User: The target is a coil containing protein from unclassified Caudoviricetes.

Target: MKHKHYDMIVAKAANMDLVVFQVDPNGKNKVWSEYYCEEDGDFPLFYQNCNYFLCLPQHKEACLHWLNGGAIESNETKSWVEVDSLELCTSHWYEGHFFMHEHEEFRIKPKKEKRWIAFNHENGNVFGTYSSEFNCKRAWPNLQTLEIEVEVSPQAN

Starting binder: GELTEEEAYLLKRQASRLQNRAYKRIEEFEEEGDRERVRRFEAVAAEARRLFREKRYREQIELIERLLAES

How does the binder sit?

Model: Its first helix lies across the target's Y94, F98 and neighboring loop residues, pairing arginines with the target's E76, E87 and E104. Its second helix reaches the target's D7, Y94, E95 and G96. Every structure and effect on binding here is computed, not measured.

User: What do R13K and I26M do? In the binder's first helix, R13 pairs with the target's E76 and E104, and I26 touches target H92.

Model: Predicted binding is about the same, so the start remains the working design. K13 keeps both salt bridges and M26 still meets target H92, suggesting that similar chemistry suffices.

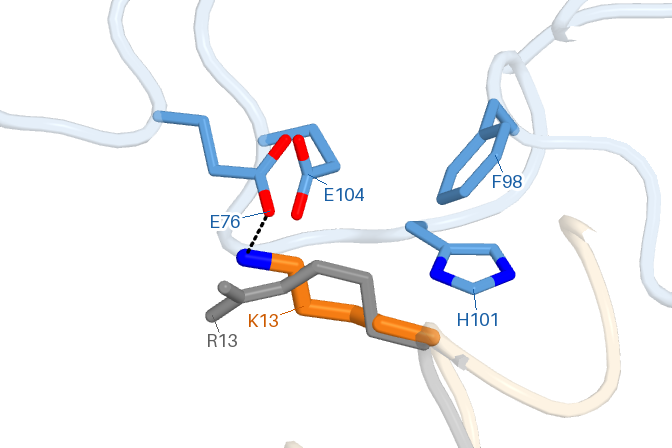
R13K near target E76, F98 and E104, with the old side chain gray, the new one orange and target residues blue. The close-ups each come from a single predicted structure, whose polar contacts are dashed; a bond that most other predictions lack is treated as absent in the text.

User: And K24E with F52Y? K24 lies against target S85, L86 and C89, and second-helix F52 against target Y94 and G96.

Model: The pair is predicted to destabilize the complex. Y52 keeps those contacts, while E24 only grazes its neighbors. An acid may be unwelcome near target E87, though neither edit is isolated.

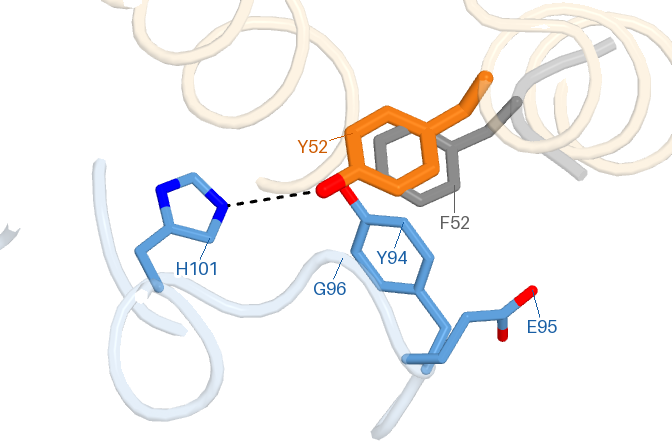
F52Y beside target Y94 and G96.

User: What about Y23F and R49Q? Y23 rests on target C89, H92 and Y94, while R49 forms salt bridges to target D7 and E95.

Model: The modelled interface holds steady, and neither edit is kept. F23 retains the ring's contacts and Q49 hydrogen-bonds to both acids, so the hydroxyl and the charge look dispensable.

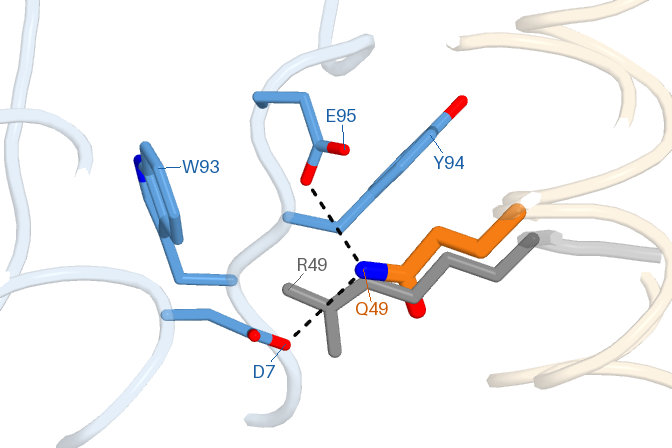
R49Q with target D7, Y94 and E95.

User: Suppose Y23K, E27H, E28W and R49Y come together? Y23 and R49 share target Y94, E27 hydrogen-bonds to target S91, and E28 has no lasting contact.

Model: This variant is predicted to bind far more weakly. It cannot be placed reliably, so contacts offer no explanation.

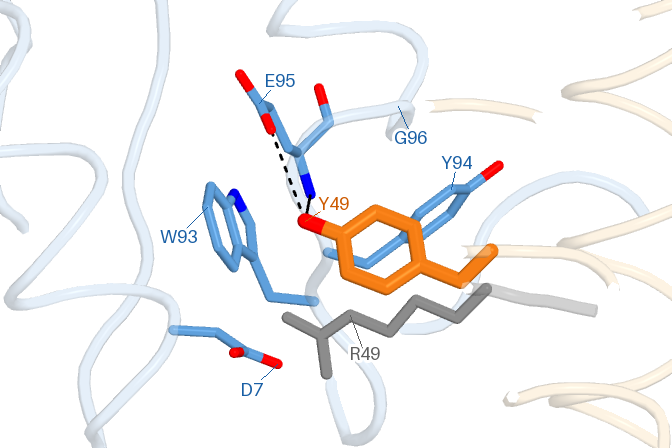
R49Y near target D7, Y94 and E95.

User: How about I26T and F52K, where the old residues touch target H92 and target Y94 and G96, respectively?

Model: The modelled interface deteriorates sharply, leaving the binder's position uncertain. Losing two hydrophobic side chains might contribute, but that is a guess.

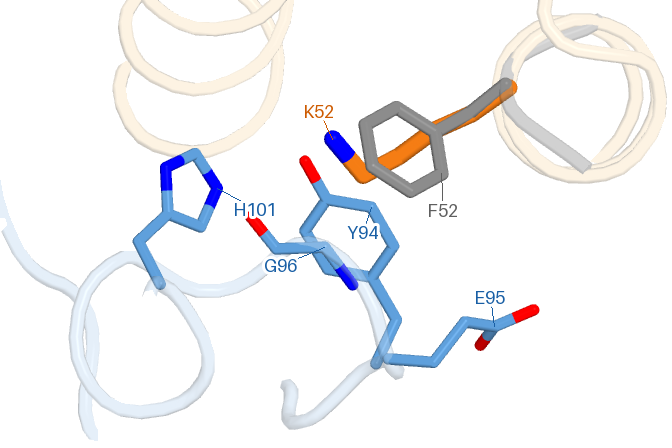
F52K laid onto the earlier pose, beside target Y94 and G96.

User: And E27D with F52Q? E27 touches target C89 and S91, and F52 covers target Y94 and G96.

Model: Together they are predicted to stabilize the complex, and both enter the working design. D27 hydrogen-bonds to target S91 and H92, while Q52 makes little contact. The shorter acid may fit this loop better, though the credit cannot be divided.

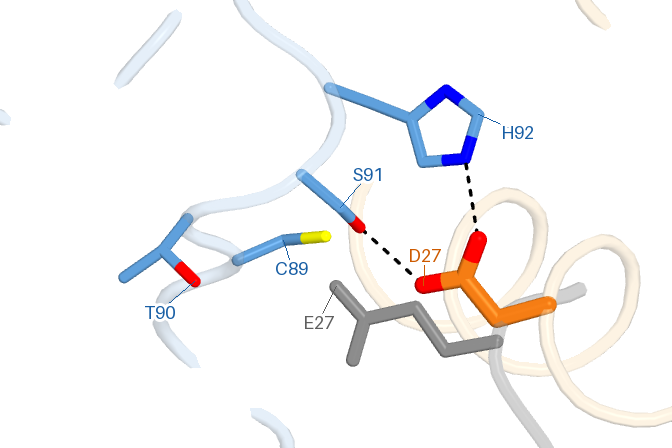
E27D beside target S91 and H92.

User: What follows from R17E and Y23P? R17 now pairs with target E76 and E87, and Y23 meets target H92 and Y94.

Model: Much weaker binding is predicted, with no dependable placement. Glutamate probably repels those acids, and proline may disrupt the first helix.

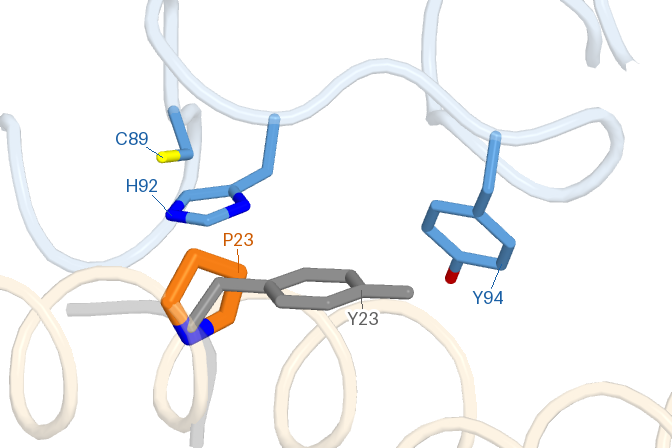
Y23P laid onto the earlier pose, near target C89, H92 and Y94.

User: What of R13Y and Y23W? R13 bridges target E76 and E104, and Y23 leans on target H92 and Y94.

Model: They are predicted to destabilize the complex greatly. W23 keeps both neighbors, and Y13 touches target E76 and F98 without salt bridges. Binder R17 also loses its bridge to target E76, so reduced charge pairing is a plausible cause.

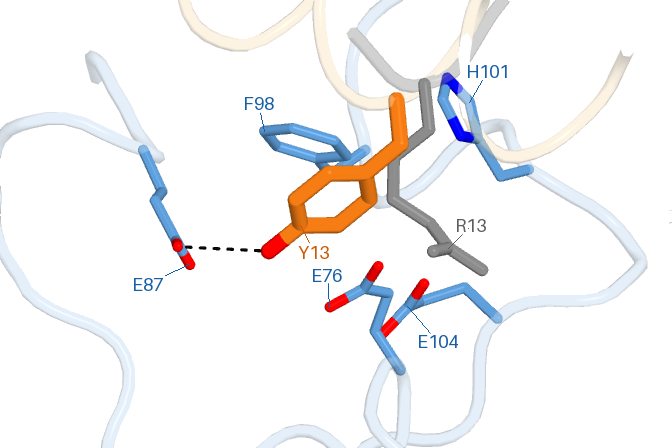
R13Y among target E76, F98 and E104.

User: And Y23A with Q52M? Y23 sits on target H92 and Y94, while Q52 skims target Y94 and G96.

Model: The modelled interface deteriorates badly. M52 settles against both neighbors, but A23 touches only target C89 and H92. Losing the ring against target Y94 likely matters.

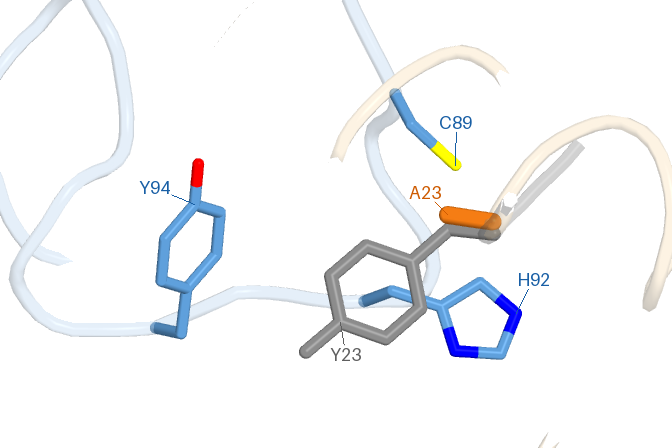
Y23A with target C89, H92 and Y94.

User: Consider Y9R, N20S, K24H and R35L. Y9 contacts target H101, H103 and E104. N20 and K24 hydrogen-bond to the target backbone at E87 and S85, respectively, and R35 has no steady partner.

Model: This variant is predicted to bind more tightly and becomes the working design. S20 hydrogen-bonds to the target backbone at L86, E87 and L88, and H24 at S85 and L88. R9 keeps only target H103, and L35 stays unengaged. A closer fit to exposed backbone may explain the joint gain.

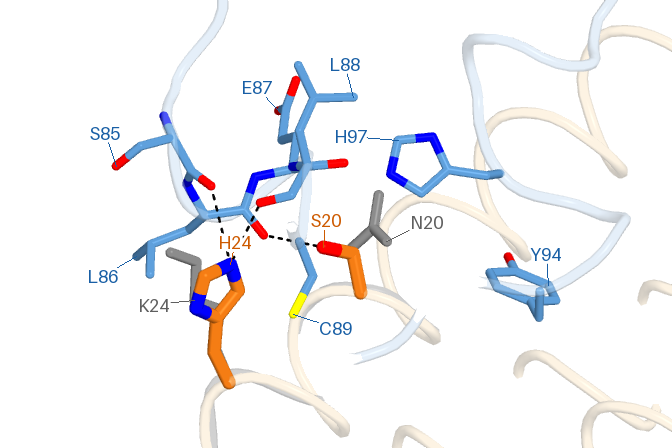
N20S and K24H along target S85 through C89.

User: What about R17I, Q19L, Q52V and R53E? R17 pairs with target E76 and E87, Q19 and Q52 border target Y94, and R53 pairs with target E95.

Model: The set is predicted to bind more weakly. I17 loses its salt bridges, L19 stays on target Y94, and V52 disengages. E53 puts a negative charge beside target E95, a likely source of repulsion.

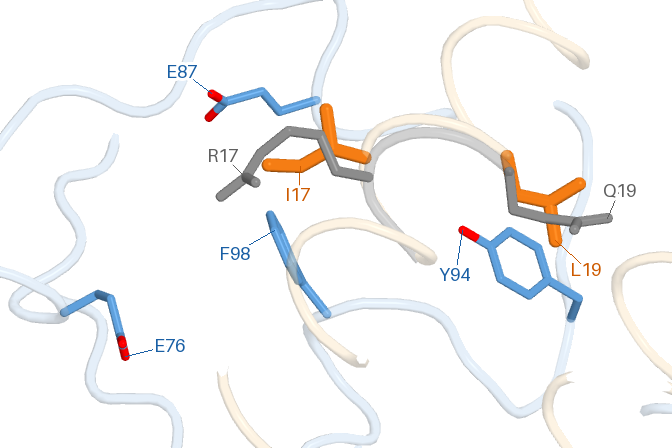
R17I and Q19L near target E76, E87, Y94 and F98.

User: And S16T with E70S? S16 hydrogen-bonds to target Y94, G96 and H101 and touches target F98. E70, in the third helix, has no regular contact.

Model: The modelled interface improves, and the working design takes both. T16 gives up those hydrogen bonds and nestles against target F98 and H101, while binder Q52 gains one to target Y94. Since S70 stays unengaged, threonine's extra methyl is the likelier, unproven, contributor.

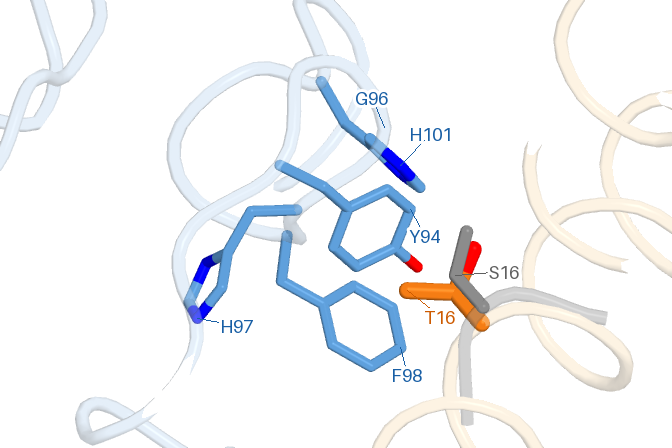
S16T beside target F98 and H101.

User: How do K12F and S20N fare? K12 touches target H101, and S20 now bonds to the target backbone at L86, L88 and C89.

Model: They are predicted to destabilize the complex. F12 meets target G96 and H101, while N20 bonds instead to target E87's backbone and Y94. Serine's backbone bonds may suit this site better.

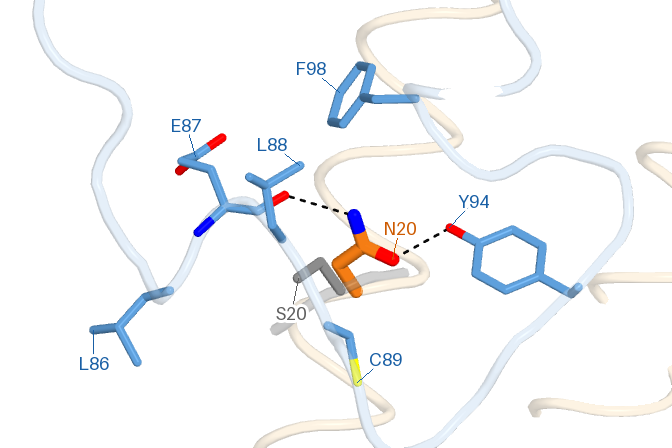
S20N among target E87, C89 and Y94.

User: What if K12F and S20N come with Y23W and H24E? Y23 touches target C89, H92 and Y94, and H24 touches target S85, L86 and C89.

Model: Predicted binding is far weaker than the working design's. W23 loses target C89, and E24 merely brushes target L86. The deeper drop suggests that the bulkier ring, the acid or both fit poorly.

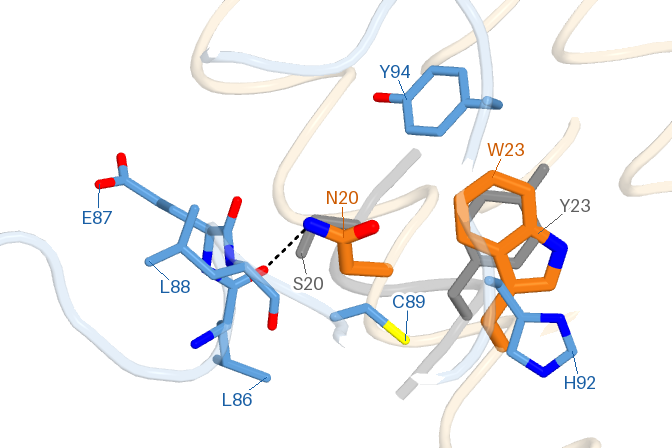
S20N and Y23W near target E87, C89, H92 and Y94.

User: And R17L with R49K? R17 pairs with target E76, and R49 with target D7 and E95.

Model: Little changes in predicted binding, so the working design stands. L17 lies on target E87 and F98, and K49 keeps the bridge to target D7. Binder R9 picks up target E76, perhaps compensating.

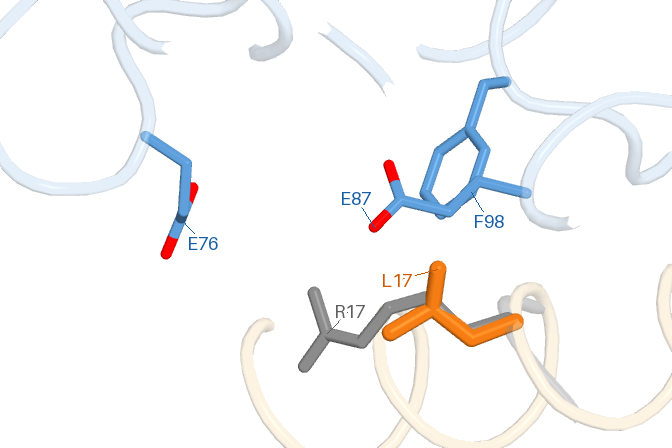
R17L with target E76, E87 and F98.

User: What about S20K and Y23Q? S20 holds the target backbone around L88, and Y23 spans target C89, H92 and Y94.

Model: The modelled interface deteriorates steeply. K20 bonds to the target backbone at C89 and H92, Q23 contacts only target H92, and binder H24 loses its bond to target S85. The missing ring may again contribute.

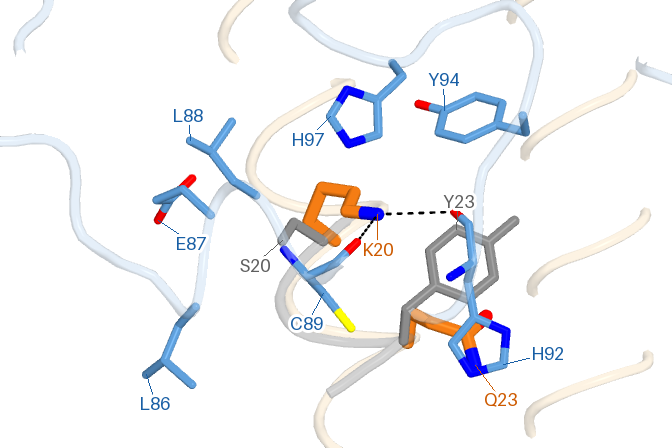
S20K and Y23Q beside target C89, H92 and Y94.

User: And K12V with S20L? K12 rests on target H101, and S20 has those same backbone bonds.

Model: Predicted binding is roughly level, and neither edit is adopted. V12 scarcely reaches target H101, while L20 lies against target Y94 and F98. Hydrophobic contact may offset the lost hydrogen bonds.

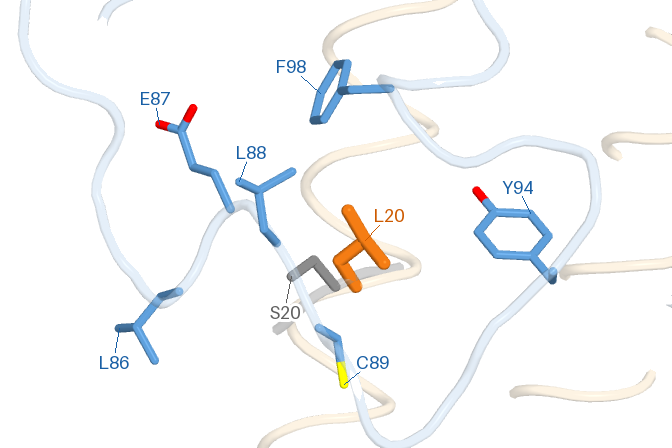
S20L near target Y94 and F98.

User: What do T16N and H24P do? T16 touches target F98 and H101, and H24 lines target S85, L86 and C89.

Model: They are predicted to destabilize the complex severely, and no trustworthy arrangement emerges. Proline may distort the first helix, though T16N could share the blame.

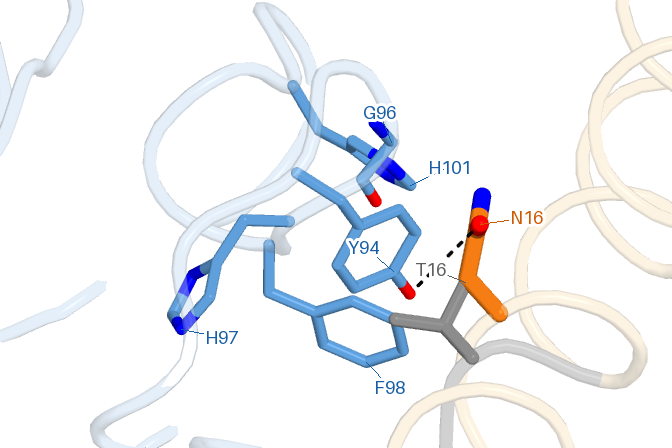
T16N beside target F98 and H101.

User: Which design is best overall?

Model: The one carrying Y9R, S16T, N20S, K24H, E27D, R35L, F52Q and E70S. It is predicted to bind far more tightly than the start, with a confidently modelled interface.

Final binder: GELTEEEARLLKRQATRLQSRAYHRIDEFEEEGDLERVRRFEAVAAEARRLQREKRYREQIELIERLLASS

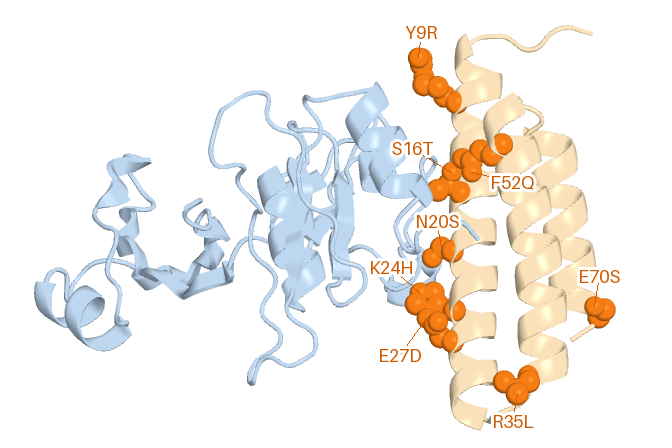
The final complex, with the target pale blue, the binder pale orange and side chains changed from the start as orange spheres.

User: So what does this target want?

Model: The predictions favor a first helix that meets the target's acids with positive charge, such as arginine or lysine at binder position 13, and sets tyrosine or phenylalanine at 23 against target H92 and Y94. They also favor threonine at 16 against target F98, serine at 20 and histidine at 24 along exposed target backbone, and aspartate at 27 beside target S91 and H92. Leucine appears tolerable at 17 or 20. On the second helix, they favor hydrogen-bond donors at 49, glutamine at 52 and arginine at 53.

They disfavor proline in the first helix, acids at binder positions 17, 24 and 53, and removing or enlarging the ring at 23. Because every trial combines edits, each single-position preference is an inference.